The target, a bacterial TIGR01777 family protein, had this sequence: MRPITWPENCWPWPSTRPASPTPSRFGSTTRPGRAERVSAARQTIFVTGATGLVGSRLCESLVAGGHRVLAHRRDLGSEPASGPNLTWLSGDLLRRGDWQDALADADAVVHLAGAPVAEGRWTRARKNELRASRIASTEQIVFSLARAARPAAVFLCASASGYYGARGEERLDERSPAGDDFLAALCVEWEAAALGAREAGVRVACLRFGAILSRRGGALARMLPAFRLGLGGRLGPGDRYFPWLHEADAVGLIEWAIQPGGSAEGAVNAVAPEAVRMGEWARCLGRVLGRSARLPLPGVALRLALGERGPALVPGQFIEPRAALEMGYGFRHPRLEGALSDLLR

The starting design, a 91-residue minibinder, had this one: SDEELIEKYAKKFVDLKEKYGDKEKINGSEFMQLVFAGARYLQANGIDAEKYKEKIDKIVEENPDEDEDDLRFKKFLDLMDYVLEQYKKNN

This is the structural model for those sequences.
């Protein structure tokens, strides 16, 4: 496996990937006034993908909440300094190693690690890499939980809105069937692997993330400079639904799902409750930036540079967070304009 | 006017290509700036992008050993150079 594992900032040009975007640093620039501690019992939490977009924010939030974090990253080398409540670990999740002993000490496990989906062709070798980085690593975590004398009470595994495939105008919730493309099959297998931990008495939740909105990575970060230059606009017809989630709610849903005695189990859609079309998203971004975004961008011209993967990046999914709402999760940023205003302050 | 928009987007694309187009590696933000500027330029010139997409798709299919994303981006830049040259000849 090549060492290109930074999914958000190297899309869609894998040979020009930046060596190190700042996901390895804890950022707090998007959440003023959120230093309040959670009053729940202190836990030890093992986190994979801890240098990623969501993982770094999660680790920061858990430490600020008084928890002990065992933060795993793939690469050896220049790790950020460990602190009294933060221990950095390394190792290959596909192989046995010291990370398994650390996992055995955890009260909760959060598995966010995975190779970037949208990089390169989906050759047989690339598909194997995508599967190994998600499914095989998940199987190793489940194996480690099954062997632990006192396994974690909860295992939270990332999944993706790609589970559903392209669905047009169909309203989707966690009871909706999977799609039929490669990414849907990957998500089905990924979730099935995670659910194996139930045999060890572990509560398992799979979060199906929509597009995470953040200044530090993802779709927003990639498009933001173009919108600031006045080049932004509606992407093609803009009528496809774009499932999105503010980064604070990505972190909040994980924290809510791993709470001791919590009810989150099985699939949970990690998307904001306000469904928007891509055109609405683009206009809202332009409005928040004080830039005109009224002229449409021709979708076929964008597909020229992005190929068949362009449409796959906005597959058209009207996803509702039914499980989260029914179980009482309170979204901090449920509406797009408020979310973008918060992120771009 | 149409000519003002064409010149505006031509300048934006040329400036961005000068800044980023020769970099060994560009990040996703730099890539999207070039793509958006190029799309605006093609739009202002009334260029039928579908016809060129078909040509680029064929080139990608004929070169399975090359990285698809790199090849598409390279061909996108080649198209932009061609379109810019045609505009200069006509104006």

The site was a largely hydrophobic surface formed by target residues Ala221 to Leu235 and Leu295 to Glu308, with exposed loop backbone and several arginines around it. The binder laid helix 2 across it, setting Phe36 among nonpolar side chains and Arg40 against the backbone, while helices 1, 3 and 4 made flanking contacts. All structures and binding outcomes described here were computed predictions, and none was measured by experiment.

## Variant 1: Glu68 to Asn

Replacing Glu68 with Asn raised the predicted affinity. The glutamate, in binder helix 4, had formed a salt bridge with target Arg121, whereas the asparagine found no steady partner. The binder shifted, giving up a hydrogen bond from Lys12 to the target's Leu229 backbone, but pairing Asp2 with target Arg294 and bringing Asp2 and Leu5 against target Leu295. The gain probably came from this repositioning, and Asn68 was carried forward.

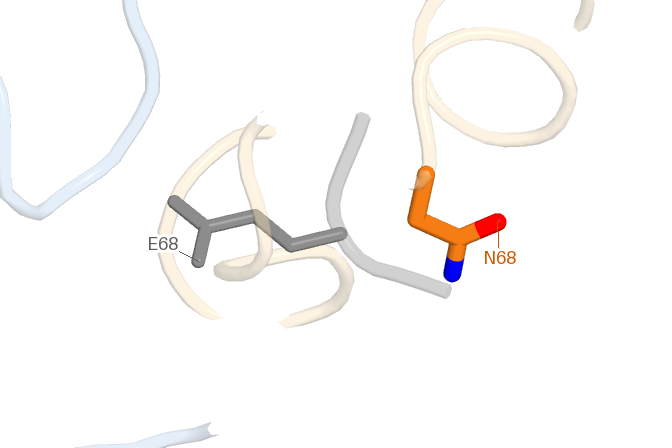
Glu68 to Asn, with the old side chain (gray) overlaid on the pose of the new (orange); target residues, blue in other close-ups, are too distant to appear. Dashes in these pictures mark polar contacts in a single prediction; the text follows the consensus of the predictions, so the two can differ.

## Variant 2: Ser1 to Tyr

With Ser1 changed to Tyr, modelled engagement fell below that of the best design so far. The serine at the binder's N terminus had only grazed target Arg294, and the tyrosine made no lasting contact. Binder Asp2 and Leu5 came away from target Leu295, suggesting that the bulky ring unsettled the start of helix 1. Ser1 stayed.

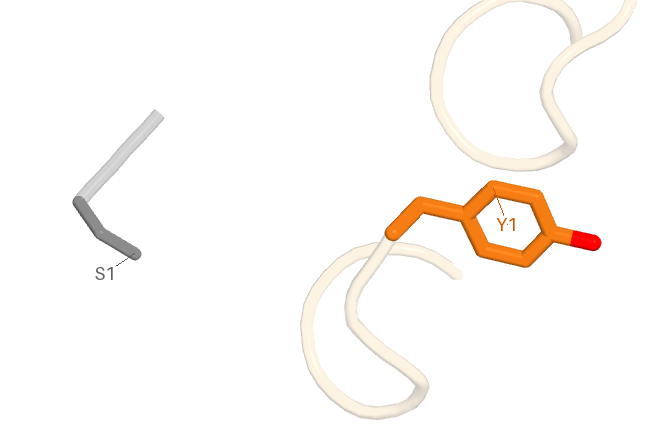
Ser1 to Tyr, with the old binder overlaid on the new pose and no target residue near enough to draw.

## Variant 3: Lys12 to Ile and Lys53 to Leu

Lys12 to Ile and Lys53 to Leu were evaluated together, and the prediction was strongly unfavorable. Lys12, in helix 1, had rested against target Leu229 and Leu231, and Lys53, in helix 3, against target Val300. Although nonpolar replacements would seem to suit such partners, the variant could not be placed reliably on the target. The pair alone did not reveal which replacement was responsible, and it was discarded.

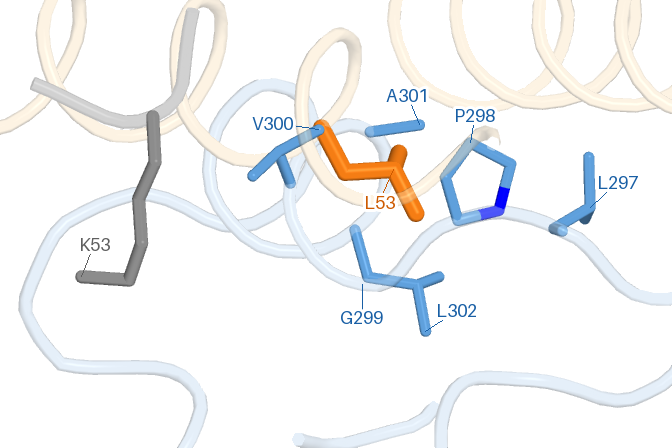
Lys53 to Leu, overlaid on the earlier design's pose beside target Leu297 through Leu302.

## Variant 4: Tyr9 to Leu and Lys12 to Ile

Changing Tyr9 to Leu and Lys12 to Ile increased the expected affinity. Both helix 1 positions kept their target partners, Gly230 and Leu231 for residue 9, and Leu229 and Leu231 for residue 12. Binder Gln33 gained a hydrogen bond to the backbone of target Pro225, while binder Leu16 left Leu229. Aliphatic side chains plausibly matched this leucine-rich patch better, though the credit could not be divided. Both were kept.

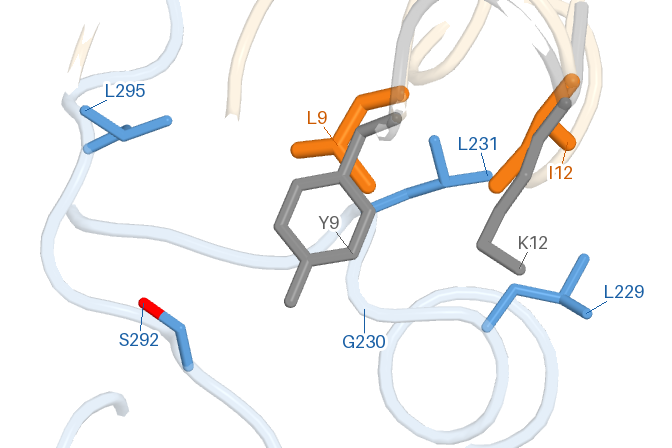
Tyr9 to Leu and Lys12 to Ile, with target Leu229, Gly230, Leu231, Ser292 and Leu295.

## Variant 5: Ile6 to Met and Val35 to Ile

After Ile6 to Met and Val35 to Ile, computed engagement was comparable to that of the best design so far. In helix 1, methionine settled against target Leu295, which isoleucine had scarcely reached. In helix 2, Ile35 met target Ala301, Leu304 and Ala305, just as valine had. Binder Phe36 gained contacts while Phe31 and Met32 lost some, so the changes may simply have redistributed the packing. Neither was adopted.

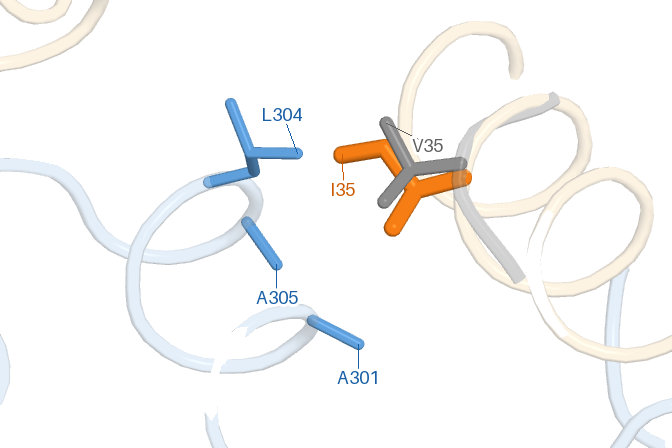
Val35 to Ile, with target Ala301, Leu304 and Ala305.

## Variant 6: Lys53 to Leu

Tested alone, Lys53 to Leu was predicted to be highly unfavorable. The lysine had lain against target Val300, but with leucine no dependable binding arrangement emerged. This one replacement was therefore enough to cause a large loss in this background, for reasons the contacts did not explain. It was set aside.

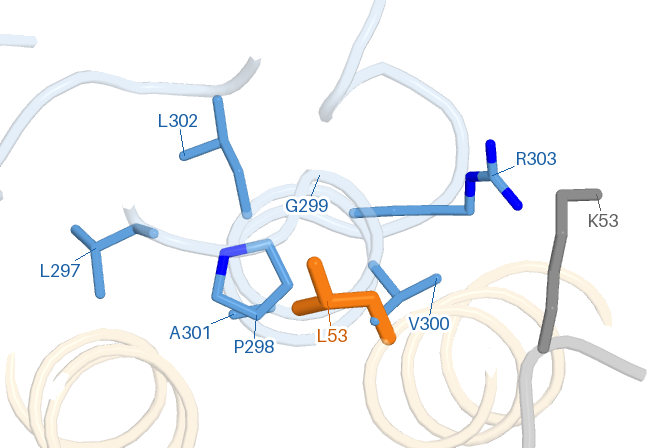
Lys53 to Leu, overlaid on the earlier design's pose beside target Leu297 through Arg303.

## Variant 7: Asp69 to Thr

Replacing Asp69 with Thr left the predicted affinity about the same. The helix 4 aspartate had formed a salt bridge with target Arg222, which the neutral threonine only brushed. Binder Ser29 gained a hydrogen bond to that arginine's backbone, and binder Glu50 reached target Pro298. Either these contacts compensated or the bridge had been worth little. Asp69 remained.

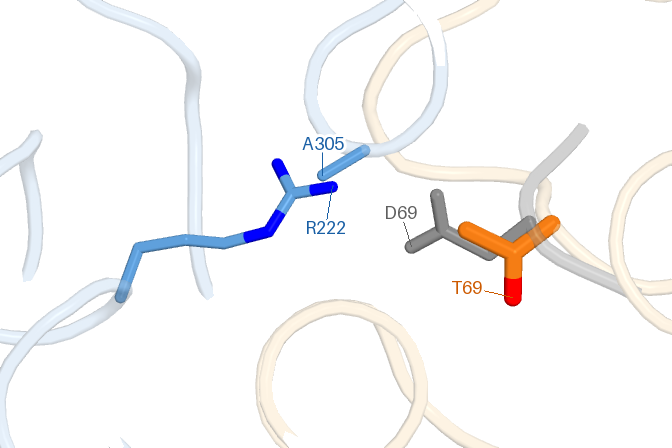
Asp69 to Thr, with target Arg222 and Ala305.

## Variant 8: Ser29 to Ile and Ala37 to Met

With Ser29 changed to Ile and Ala37 to Met, modelled engagement dropped far below that of the best design so far. Ser29 had touched target Pro225, but the isoleucine held no steady contact, while Met37 kept alanine's partner, target Leu231. The pose shifted, and helix 1 lost contacts with target Gly230, Arg294 and Leu295. One or both of the larger side chains may have prevented helix 2 from seating as before. Both were dropped.

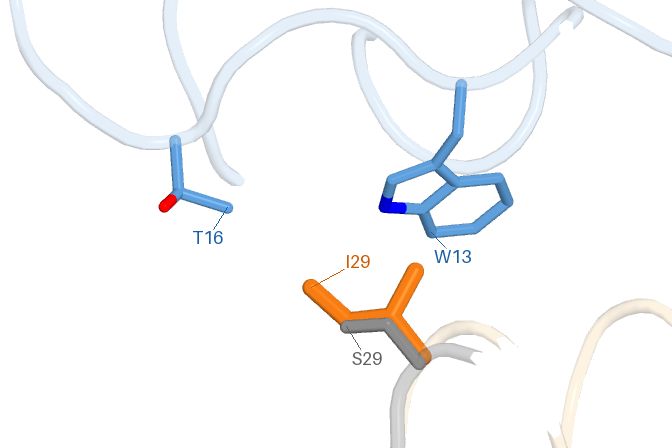
Ser29 to Ile, with the old binder overlaid on the new pose and target Trp13 and Thr16 drawn.

## Variant 9: Leu9 to Arg

The computed verdict on Leu9 to Arg was unfavorable. Arginine preserved this helix 1 position's contacts with target Gly230 and Leu231 and added a hydrogen bond to the Gly230 backbone. However, binder Gln43 lost its bond to the backbone of target Pro296. That loss, or the cost of placing a charge beside a leucine, may have outweighed the new bond. Leu9 was retained.

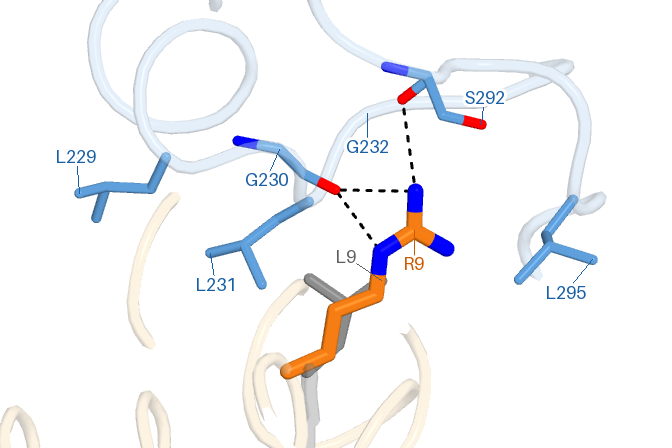
Leu9 to Arg, with target Leu229 through Gly232, Ser292 and Leu295.

## Variant 10: Glu66 to Arg

Changing Glu66 to Arg made little difference to the expected affinity. The glutamate, in a binder loop, had formed a salt bridge with target Arg222. The arginine paired instead with target Glu119 but stayed against Arg222, now a like charge. The new attraction probably made up for the lost bridge and the repulsion. The replacement was not kept.

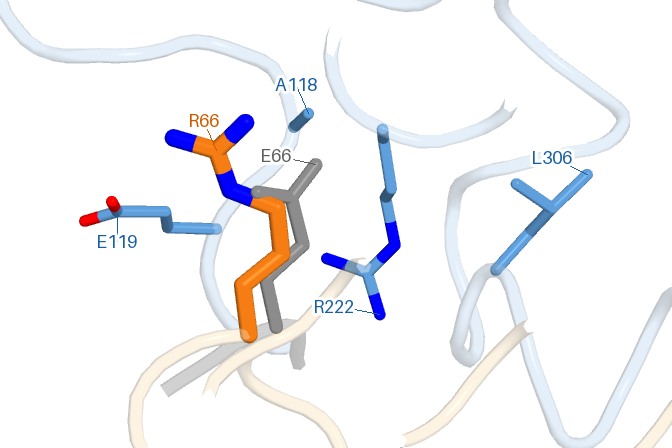
Glu66 to Arg, with target Ala118, Glu119, Arg222 and Leu306.

## Variant 11: Phe31 to Lys and Lys53 to Leu

Together, Phe31 to Lys and Lys53 to Leu improved predicted engagement over the best design so far. Phe31, in helix 2, had leaned on target Leu304 and Ala305, whereas Lys31 had no stable target partner. Leu53 took over the contact with target Val300. The binder shifted so that its Phe36 reached target Phe227 and Gly232 and its Leu16 regained Leu229, while Asp2 and Leu5 let go.

Since Leu53 alone had fared so poorly in the same background, Lys31 evidently changed its effect. Perhaps removing the ring allowed a pose that suited the leucine. Both replacements were carried forward.

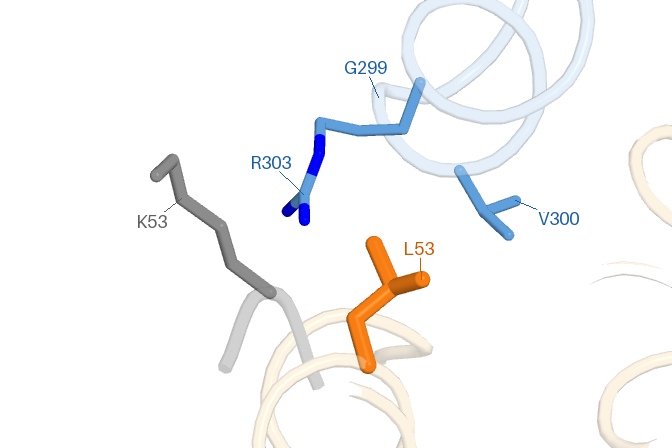
Lys53 to Leu, with target Gly299, Val300 and Arg303.

## Variant 12: Gln43 to Glu and Leu53 to Ala

Gln43 to Glu and Leu53 to Ala were assessed as a pair, and the prediction was very unfavorable. Gln43, in helix 2, had touched target Leu295 and Pro298 and hydrogen-bonded to the Pro296 backbone. Glutamate, which lacks the amide donor, kept only Pro298. Ala53 met target Leu304 in place of Val300 as the pose shifted. The lost bond and the smaller side chain could each have contributed, and neither replacement was retained.

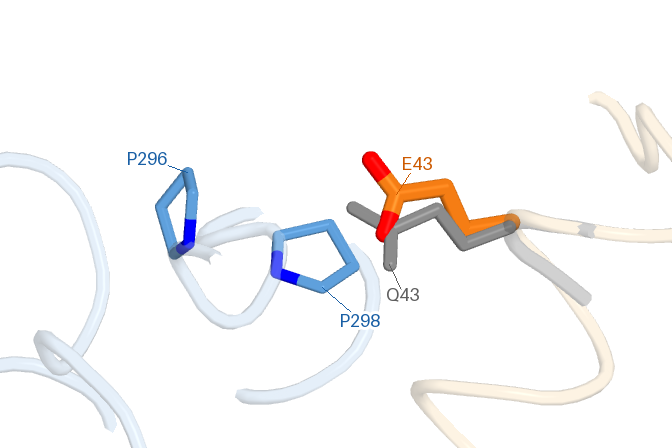
Gln43 to Glu, with the old binder overlaid on the new pose beside target Pro296 and Pro298.

## Variant 13: Asp57 to Trp

Replacing Asp57 with Trp lowered the computed affinity. The helix 3 aspartate had formed a salt bridge with target Arg303. Tryptophan spread across target Val300, Arg303, Leu304 and Gly307, with the binder in a different pose. The broader contact apparently did not repay the loss of the charge pair and the earlier seating, so Asp57 stayed.

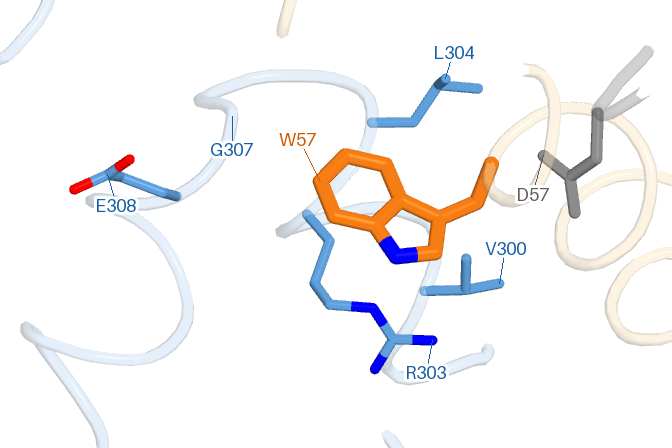
Asp57 to Trp, with the old binder overlaid on the new pose beside target Val300, Arg303, Leu304, Gly307 and Glu308.

## Variant 14: Arg40 to Met and Asp57 to Pro

After Arg40 to Met and Asp57 to Pro, modelled engagement was far weaker than in the best design so far. Arg40, in helix 2, had hydrogen-bonded to the backbone of target Leu231, Gly232, Leu295 and Pro296. Methionine preserved the packing against the nearby leucines but none of those bonds. Pro57 gave up the salt bridge to target Arg303 and may also have distorted helix 3. Their effects could not be separated, and both were discarded.

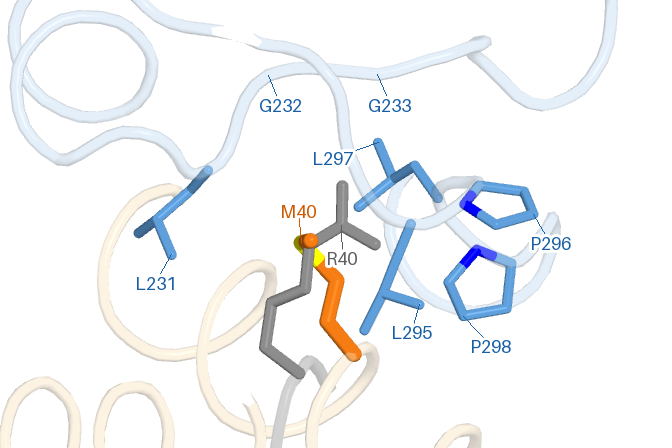
Arg40 to Met, with target Leu231 through Gly233 and Leu295 through Pro298.

## The resulting design

The best design overall was variant 11, predicted to bind far better than the start and modelled with a confident interface. It carried Tyr9 to Leu, Lys12 to Ile, Phe31 to Lys, Lys53 to Leu and Glu68 to Asn.

Its sequence was: SDEELIEKLAKIFVDLKEKYGDKEKINGSEKMQLVFAGARYLQANGIDAEKYLEKIDKIVEENPDEDNDDLRFKKFLDLMDYVLEQYKKNN

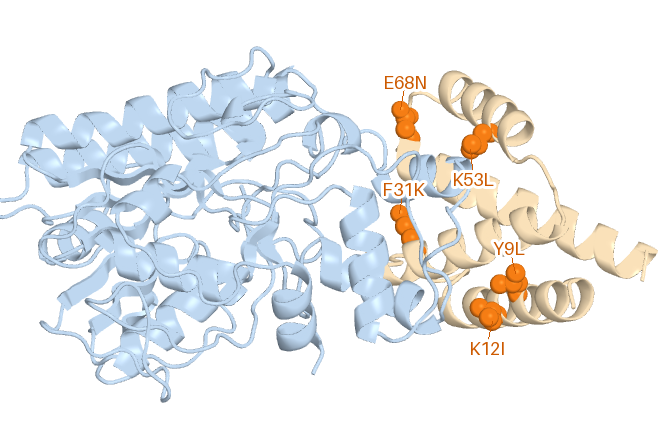
The final complex, with the target pale blue, the binder pale orange and the side chains that differ from the start as orange spheres.

## What the target asked of a binder

The predictions favored an interface centered on binder helix 2. Aromatic Phe36 lay among target Phe227, Leu231, Leu235 and Leu297, flanked by nonpolar Met32 and Val35, although positions 32 and 36 were never varied. Positions 40 and 43 appeared to need hydrogen-bond donors, here Arg and Gln, for the target's loop backbone. In helix 3, the preference was for Asp57 opposite target Arg303 and for Leu53 on target Val300, the latter only alongside Lys31. Aliphatic residues at 9 and 12 helped as a pair, though neither held a steady contact in the final pose, and neutral Asn68 ended up hydrogen-bonded to target Glu308.

The predictions disfavored large aromatics at binder positions 1 and 57, arginine at 9, added bulk at 29 and 37 together, and the paired replacements that removed a donor at 40 or 43. Salt bridges to target Arg222 could be exchanged with little predicted effect, and an added contact was no assurance of improvement when others were lost elsewhere.